# Fitting a minibinder to a thiamine pyrophosphate enzyme domain

How can a small helical binder cover exposed methionines when charged and polar side chains lie all around them? That was the problem posed by this largely helical site on a bacterial thiamine pyrophosphate enzyme N-terminal TPP-binding domain-containing protein.

Target sequence: MKMTTEEAFVKVLQMHGIEHAFGIIGSAMMPVSDLFPAAGIKFWDCAHECNAGMSADGYTRATGKMCMAIAQNGPGITNFVTPIATAYWNHSPLLLVTPQAANKTIEQGGFQEVKQMAAFENMVCYQEEVRDPTRITEVLNRVIEKARRESAPAQINVPRDYWTR

Starting 67-residue binder: HISFAELIANVRRIADELQRHIDEHPDEDNEGARNLLRALRELIRRLKDGEIDRREFIKSVIREMNQ

Modelled complex:
Amino acid sequence: MKMTTEEAFVKVLQMHGIEHAFGIIGSAMMPVSDLFPAAGIKFWDCAHECNAGMSADGYTRATGKMCMAIAQNGPGITNFVTPIATAYWNHSPLLLVTPQAANKTIEQGGFQEVKQMAAFENMVCYQEEVRDPTRITEVLNRVIEKARRESAPAQINVPRDYWTR
Amino acid sequence: HISFAELIANVRRIADELQRHIDEHPDEDNEGARNLLRALRELIRRLKDGEIDRREFIKSVIREMNQ
């Protein structure tokens, strides 16, 4: 059985003991989020990105366990700024997953990529965009390890067309 | 950092899920799943025996998942 990109992504989350995700699921992350129930990952659907990030930080502060926040691609992504900044100042390891528009938008100079990364660069300890879908598990592992090592949020930015169904 | 015991438990859980899939779907082509399952169990043994360290274990697990 050949593992899809989203299956491999979820198994890396499992290896690192990430069992909770908070956020708003849009079509860009649906291939990954569809796999959460079978993988034992609970998704907490939040009405607003600020609530999702604050809930993720609260979970880690209460349990000592790392979790993730899932941003929906689009203009609402900046609503994560306050809660990610809060997690940064609280020294909370947190995986921030920001989906990105399809490759043709990236090919037009990467404006959307720059804005999503720039919005968080001063409140994460590390950020990386996946530029090759075959390296998604390597990048995800590095981002998670940086977040744990620095006790701070770290961001992985993934173009939505890297999911293969 | 998650502990060695927790890391092993998490990967063992992945292996157990693979085993359950194979057992519940005997009519499917499970050769890839069996290969991954065998590799994960061997990596767990090598980590426990001190033959590889945490960094090499994690890197090897990721490599096997990309097969």
């Amino acid at each position: 059985m050949k593992m899809t990109t989203e299956e491999a992504f979820v198994k890396v989350l499992q290896m690192h003991g990430i069992e909770h995700a908070f956020g708003i699921i849009g079509s860009a992350m649906m291939p990954v989020s569809d796999l959460f129930p079978a993988a034992g990952i609970k998704f907490w659907d939040c009405a607003h990105e600020c609530n999702a990030g604050m809930s993720a930080d609260g979970y880690t502060r209460a349990t000592g366990k790392m979790c993730m926040a899932i941003a929906q691609n689009g203009p609402g992504i900046t609503n994560f700024v306050t809660p990610i900044a809060t997690a940064y100042w609280n020294h909370s390891p947190l995986l921030l997953v920001t989906p990105q528009a399809a490759n043709k938008t990236i090919e037009q100079g990467g404006f959307q990529e720059v804005k999503q990364m720039a919005a968080f660069e001063n409140m994460v300890c590390y950020q990386e965009e996946v530029r090759d879908p075959t390296r998604i598990t390597e990048v995800l592992n590095r981002v998670i390890e940086k977040a744990r090592r620095e006790s701070a949020p770290a961001q992985i930015n993934v173009p939505r067309d890297y999911w293969t169904r | 950092h998650i502990s060695f015991a927790e890391l092993i438990a998490n990967v063992r859980r992945i292996a157990d899920e693979l085993q359950r899939h194979i057992d519940e779907h005997p009519d499917e082509d499970n050769e890839g799943a069996r290969n991954l399952l065998r590799a994960l169990r061997e990596l767990i043994r090598r980590l426990k025996d001190g033959e590889i360290d945490r960094r090499e274990f994690i890197k090897s697990v990721i490599r096997e998942m990309n097969q």

All structures and binding changes were computed, not measured in the lab. Each step modified the working design, meaning the best one so far. Residues belong to the binder unless marked as the target's.

## 1. Glu17→Pro, Ile58→Val

When these substitutions were modeled, the complex was greatly destabilized, leaving no reliable pose. Glu17 had hydrogen-bonded to target Gln14, and Ile58 had rested against target Met15. Proline cannot make that bond and may have distorted helix 1, although valine's share is unknown.

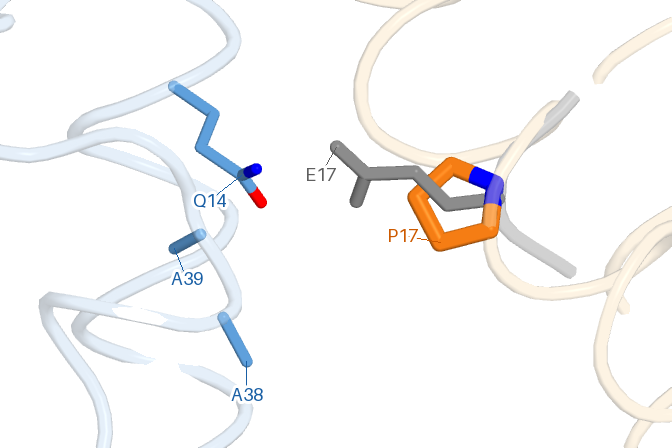
Glu17→Pro overlaid on the earlier pose near target Gln14, with the old side chain gray, the new one orange and target residues blue. Each close-up shows one of several predicted models, with close polar atoms joined by dashes; only those that persist from model to model count as bonds in the text.

## 2. His1→Asn, Ile14→Val

Predicted binding was indistinguishable from the working design's, so neither substitution was kept. In helix 1, Val14 still met target Lys11 and Gln14 but lost target Met15. New contacts, including Leu18 against target Lys11, may have compensated. Position 1 remained peripheral.

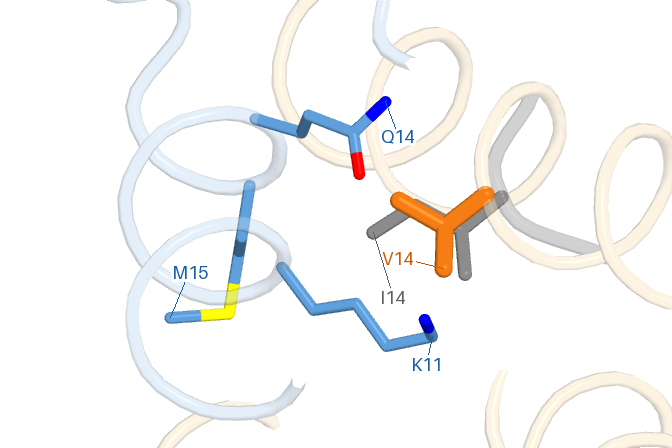
Ile14→Val beside target Lys11, Gln14 and Met15.

## 3. Ile62→Val, Asn66→Arg

This pair made for a better predicted binder and became the working design. In helix 3, the smaller Val62 gave up target Met15 but lay against target Thr137, Glu138 and Asn141, with a backbone hydrogen bond to that threonine.

Loop position 66 exchanged its hydrogen bond to target Thr137 for a salt bridge with target Glu138, despite the positive target Arg135 nearby. Gln67 also gained hydrogen bonds to target Thr5 and the backbone of target Met3. The benefit may have come from reseating the whole C-terminal end.

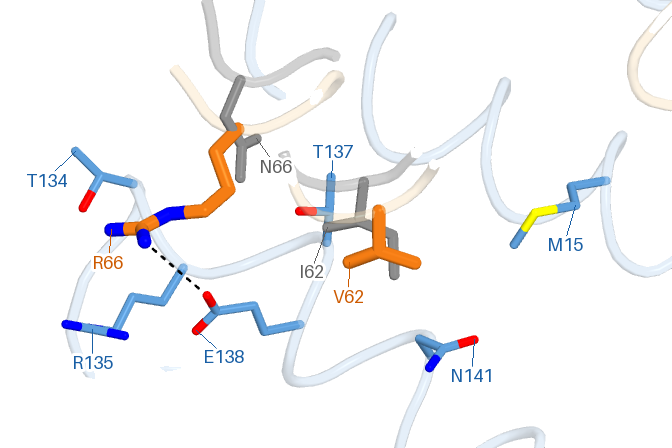
Ile62→Val and Asn66→Arg with target Met15, Arg135, Thr137, Glu138 and Asn141.

## 4. Glu31→Arg, Arg66→Gln

With these substitutions, the modeled binder plausibly bound about as well, and the working design stayed. Gln66 lost the salt bridge to target Glu138, Arg31 lost a faint contact with target Met1, and Leu18 settled against target Lys11. The bridge therefore seemed dispensable, at least in this combination.

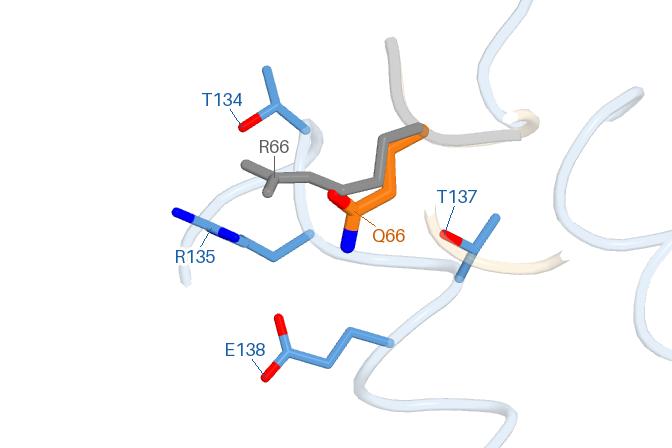
Arg66→Gln near target Thr134, Arg135, Thr137 and Glu138.

## 5. His1→Tyr, Gly32→Phe, Ala33→Ile

Predicted affinity went down. In helix 2, Phe32 reached target Lys2 and Ile33 met target Met1, while Tyr1 stayed marginal. However, Arg66 lost its packing against target Glu138, as did Gln67 against target Thr5, suggesting that the added bulk shifted the tail.

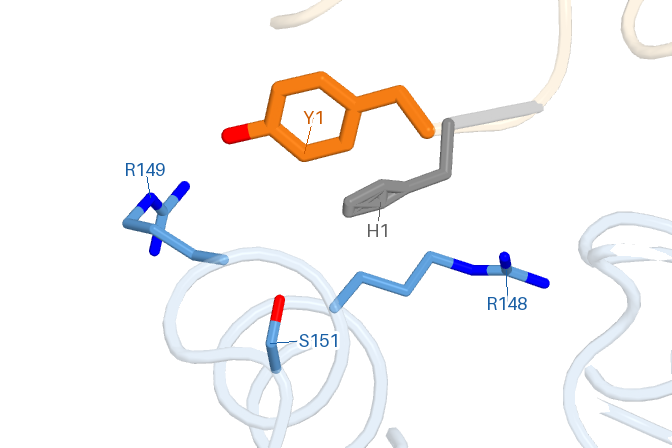
His1→Tyr near target Arg148 and Arg149.

## 6. Leu18→Phe, Arg66→Phe

These substitutions severely compromised predicted affinity. Phe18 contacted target Met1, and Phe66 traded the salt bridge for contact with target Ala8, Thr134 and Thr137. Although Glu17 paired with target Lys11, backbone hydrogen bonds from Asp29 to target Met1 and from Val62 to target Thr137 disappeared. The rings possibly displaced a better polar fit.

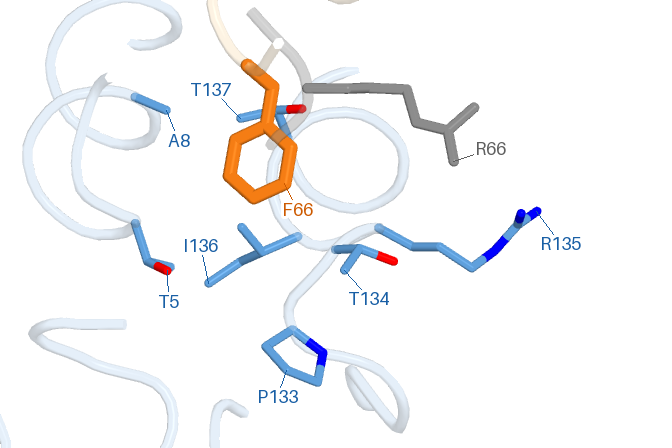
Arg66→Phe with target Ala8, Thr134 and Thr137.

## 7. Val62→Pro, Arg66→Ser

When this pair was modeled, the complex was destabilized. Pro62 picked up target Val12 and Met15, and Ile58 reached target Asn141 and Glu145. Yet Ser66 made only glancing contact, and Gln67 let go of target Met3, Thr4 and Thr5. Extra contact along helix 3 apparently could not repay a loosened tail.

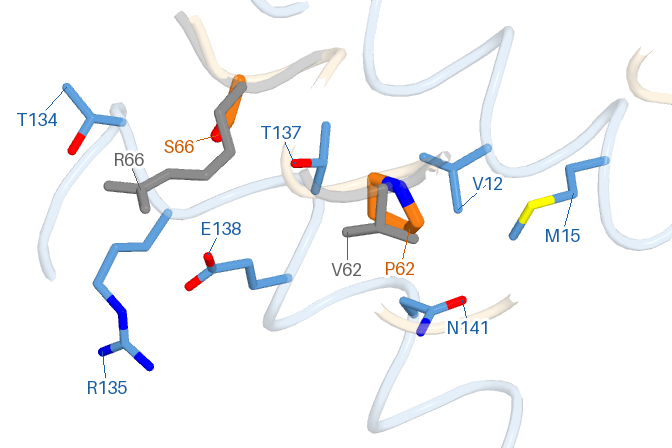
Val62→Pro and Arg66→Ser with target Val12, Met15, Thr137 and Glu138.

## 8. Ile2→Val, Asn30→Ser

Set against the working design, this variant's predicted binding was inferior. Ile2 had leaned on target His16, which the shorter valine only grazed. In another loop, Ser30 lost a light contact with target Met1, and neighboring Asp29 lost its backbone hydrogen bond there. Either change could have mattered.

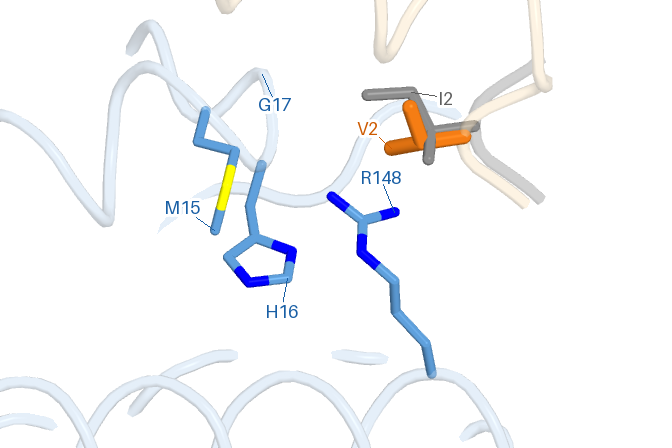
Ile2→Val near target His16 and Arg148.

## 9. Glu17→Thr, Val62→His

This pair made for a much worse predicted binder, without a dependable pose. Threonine may have been too short to keep Glu17's hydrogen bond to target Gln14, and histidine may have crowded valine's place against target Thr137, Glu138 and Asn141.

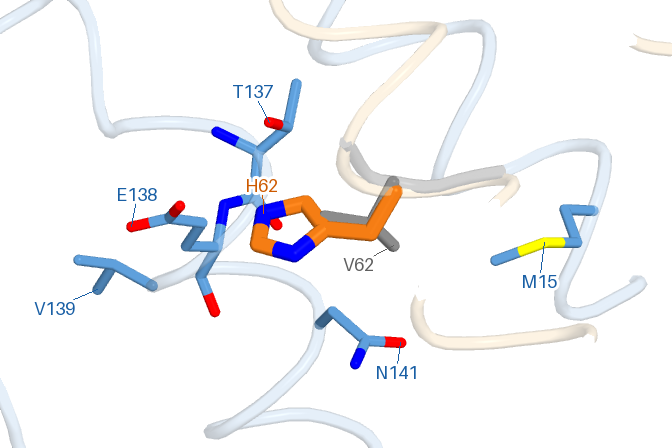
Val62→His overlaid on the earlier pose beside target Thr137, Glu138 and Asn141.

## 10. Val11→Met, Leu18→Trp

With these helix 1 substitutions, the modeled binder plausibly bound far worse, and its placement was uncertain. Val11 had sat against target Met15, while Leu18 had skimmed target Met1 and Lys11. Both replacements were larger, so crowding was a reasonable suspicion.

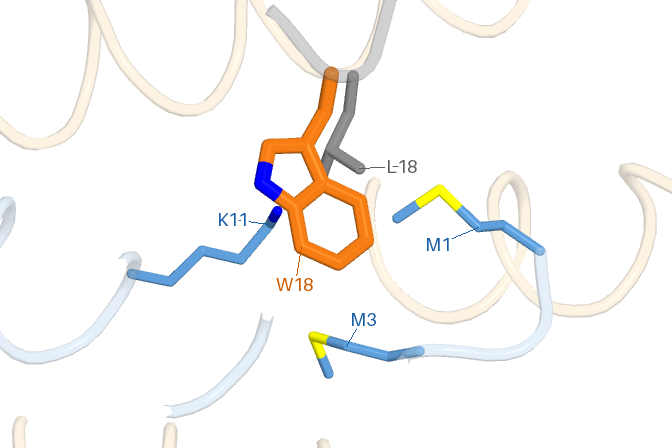
Leu18→Trp overlaid on the earlier pose near target Met1, Met3 and Lys11.

## 11. Glu17→Lys, Glu31→Asp

Predicted affinity fell steeply, and no trustworthy pose emerged. Glu31 had hardly touched target Met1, making position 17 the likelier cause. Lysine could not accept a hydrogen bond from target Gln14 and might have repelled target Lys11.

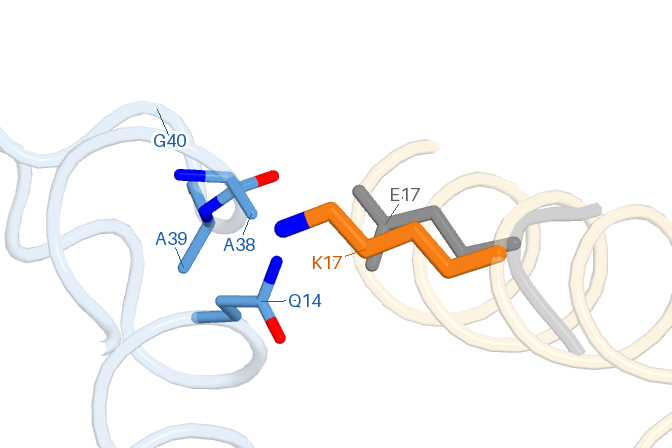
Glu17→Lys overlaid on the earlier pose near target Gln14, Ala38 and Ala39.

## 12. Ile2→Pro, Leu7→Arg, Arg66→Leu

These substitutions badly compromised predicted affinity and left the pose unresolved. They replaced the partners of target His16 and Glu138 and put a charge where Leu7 had bordered target Met15. Any of the three could have contributed.

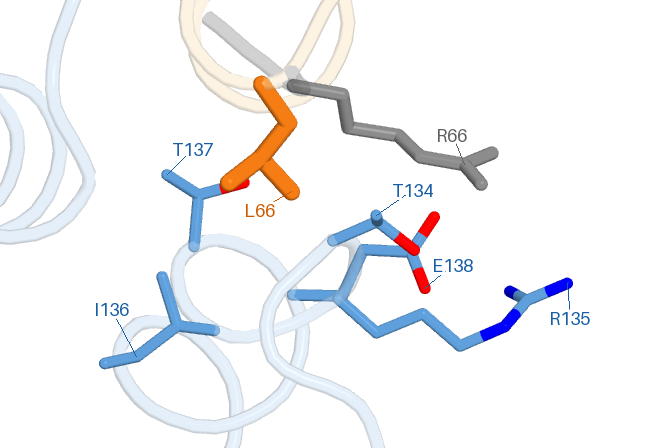
Arg66→Leu overlaid on the earlier pose near target Arg135, Thr137 and Glu138.

## 13. Ile14→Val, Glu31→Tyr, Arg66→Leu

When this trio was modeled, the complex was destabilized. Val14 again lost target Met15, Tyr31 found no lasting partner, and Leu66 lay on target Thr137 with no salt bridge. Asp29 and Gln67 also lost hydrogen bonds to the target's N-terminal backbone. Since Val14 had been tolerated in step 2, the polar losses looked more suspect.

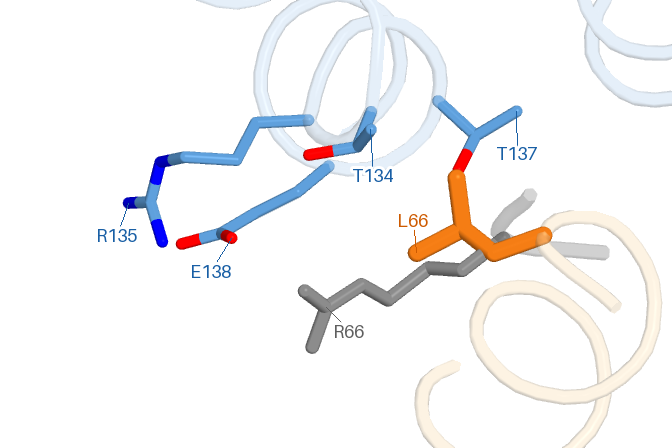
Arg66→Leu beside target Thr137 and Glu138.

## 14. His1→Arg, Met65→Tyr

Predicted binding was far inferior to the working design's, with no credible pose. Met65, in helix 3, had fitted against target Met3 and Lys11, where a rigid ring might not substitute for a flexible chain. Arg1 could also have been repelled by target Arg148, which His1 had brushed.

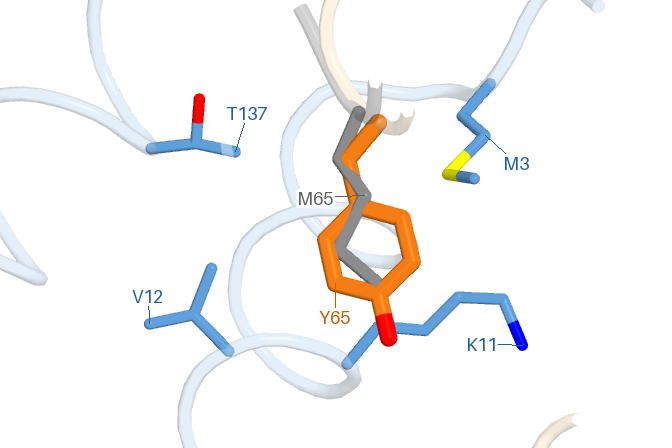
Met65→Tyr with target Met3, Lys11, Val12 and Thr137.

## 15. Phe4→Lys, Arg55→Glu, Lys59→Gln

These substitutions made for a better predicted binder and were carried forward. None of the old residues had held a steady target contact, and among the new ones only Gln59 even grazed the target, at Asn141 and Glu145. Gln67 gained packing against target Met3, while Asp29 lost its backbone bond to target Met1. These contacts did not clearly explain the gain.

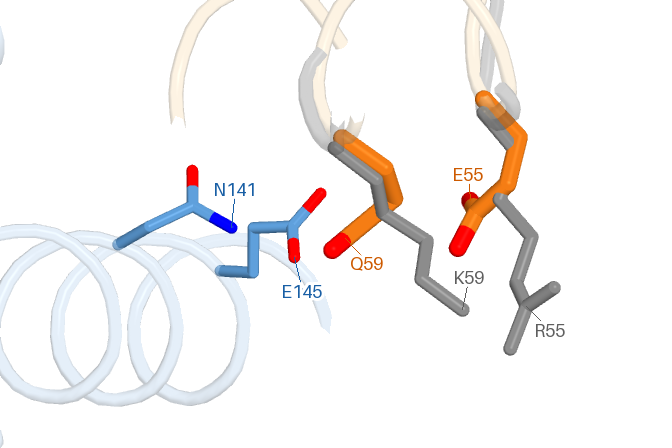
Lys59→Gln and Arg55→Glu near target Asn141 and Glu145.

## 16. His21→Arg, Ala33→Asp

With this pair, the modeled binder plausibly bound better, and it became the working design. His21 had by now no steady partner, whereas Arg21 reached from helix 1 to form a salt bridge with target Glu7, despite nearby target Lys11. Asp33 gave up alanine's contact with target Met1, and Gln67 its packing against target Met3. The bridge was the likeliest benefit, though it was not tested alone.

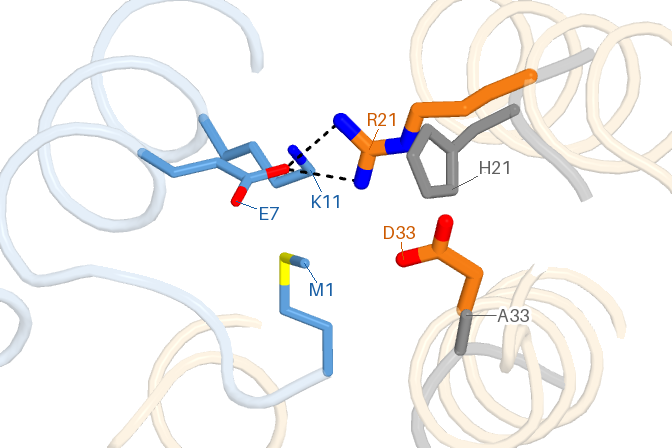
His21→Arg and Ala33→Asp with target Met1, Glu7 and Lys11.

## 17. Ile2→Pro, Arg21→Phe

Predicted affinity dropped sharply. Pro2 kept contact with target His16 and added target Arg148, but Phe21 lost the bridge to target Glu7 and found no replacement. Gln67 also lost hydrogen bonds to target Thr5 and the backbone of target Arg165. Those polar losses probably outweighed the added packing.

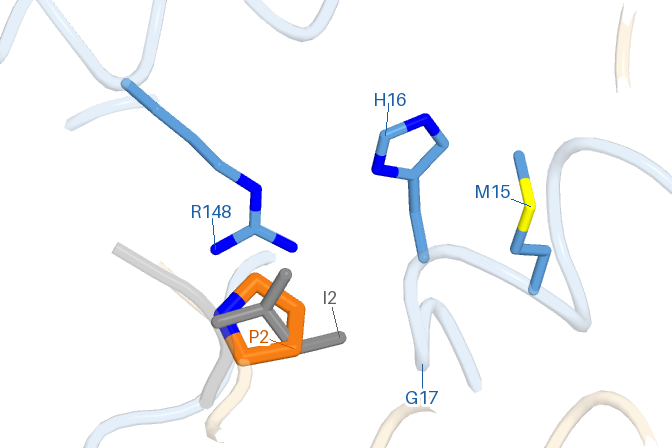
Ile2→Pro beside target His16 and Arg148.

## 18. Asn10→Tyr, Ile14→Val, Met65→Phe

This trio heavily compromised predicted affinity, and the binder could not be placed reliably. Asn10 had hydrogen-bonded to the backbone of target Met15, a residue Ile14 also covered, while Met65 had met target Met3 and Lys11. The new rings may have overfilled this central patch.

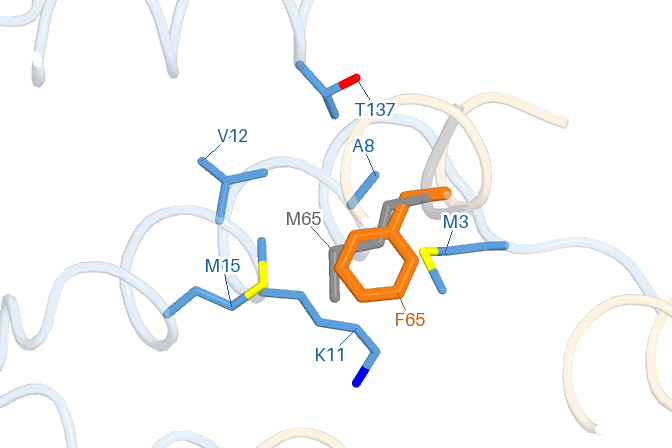
Met65→Phe with target Met3, Lys11 and Met15.

## 19. Leu36→Glu, Glu55→His, Met65→Ser

When these substitutions were modeled, the complex was strongly destabilized and had no convincing pose. Leu36, in helix 2, and Met65 had both pressed against target Lys11, so polar replacements probably removed useful hydrophobic cover. Any relief of repulsion between Glu55 and target Glu145 was evidently insufficient.

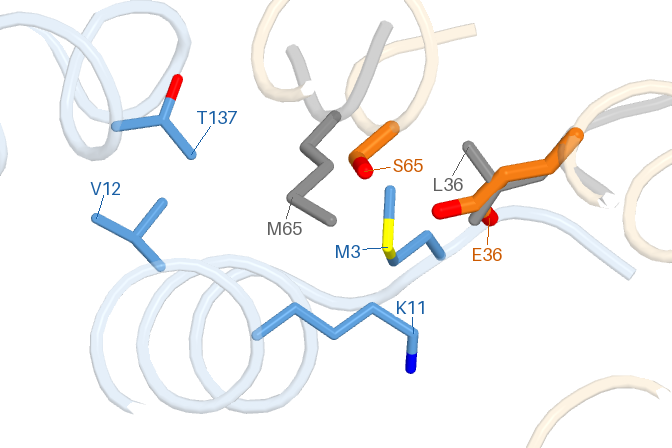
Met65→Ser and Leu36→Glu overlaid on the earlier pose near target Met3 and Lys11.

## What the target wants from a binder

The best design came from step 16 and was predicted to bind far better than the start. It carried Phe4→Lys, His21→Arg, Ala33→Asp, Arg55→Glu, Lys59→Gln, Ile62→Val and Asn66→Arg.

Final sequence: HISKAELIANVRRIADELQRRIDEHPDEDNEGDRNLLRALRELIRRLKDGEIDREEFIQSVVREMRQ

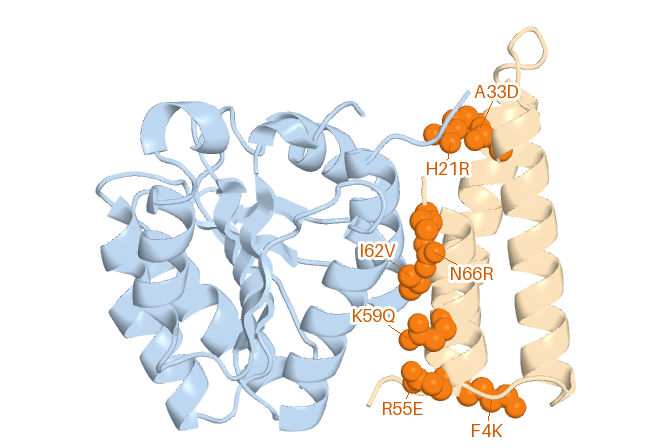
The final complex, with the target pale blue, the binder pale orange and side chains that differ from the start as orange spheres.

The predictions favored a nonaromatic hydrophobic center: Val11, Ile14 and Val61 around target Met15, Leu36 and Met65 against target Lys11, and Ile2 on target His16. Around it they favored polar partners, with Asn10 bonding to the backbone of target Met15, Glu17 to target Gln14, and Arg21 to target Glu7. At the C-terminal end, they favored compact Val62 by target Thr137, a long polar residue at 66 (arginine, with glutamine apparently tolerated), and Gln67 seated by target Met3 and Thr5.

Because substitutions always came in groups, the cautions are inferences. The predictions argued against proline at 2, 17 or 62, aromatic rings at 18, 65 or 66, and replacing Glu17 or Met65. They also disfavored extra packing gained at the expense of the tail's hydrogen bonds.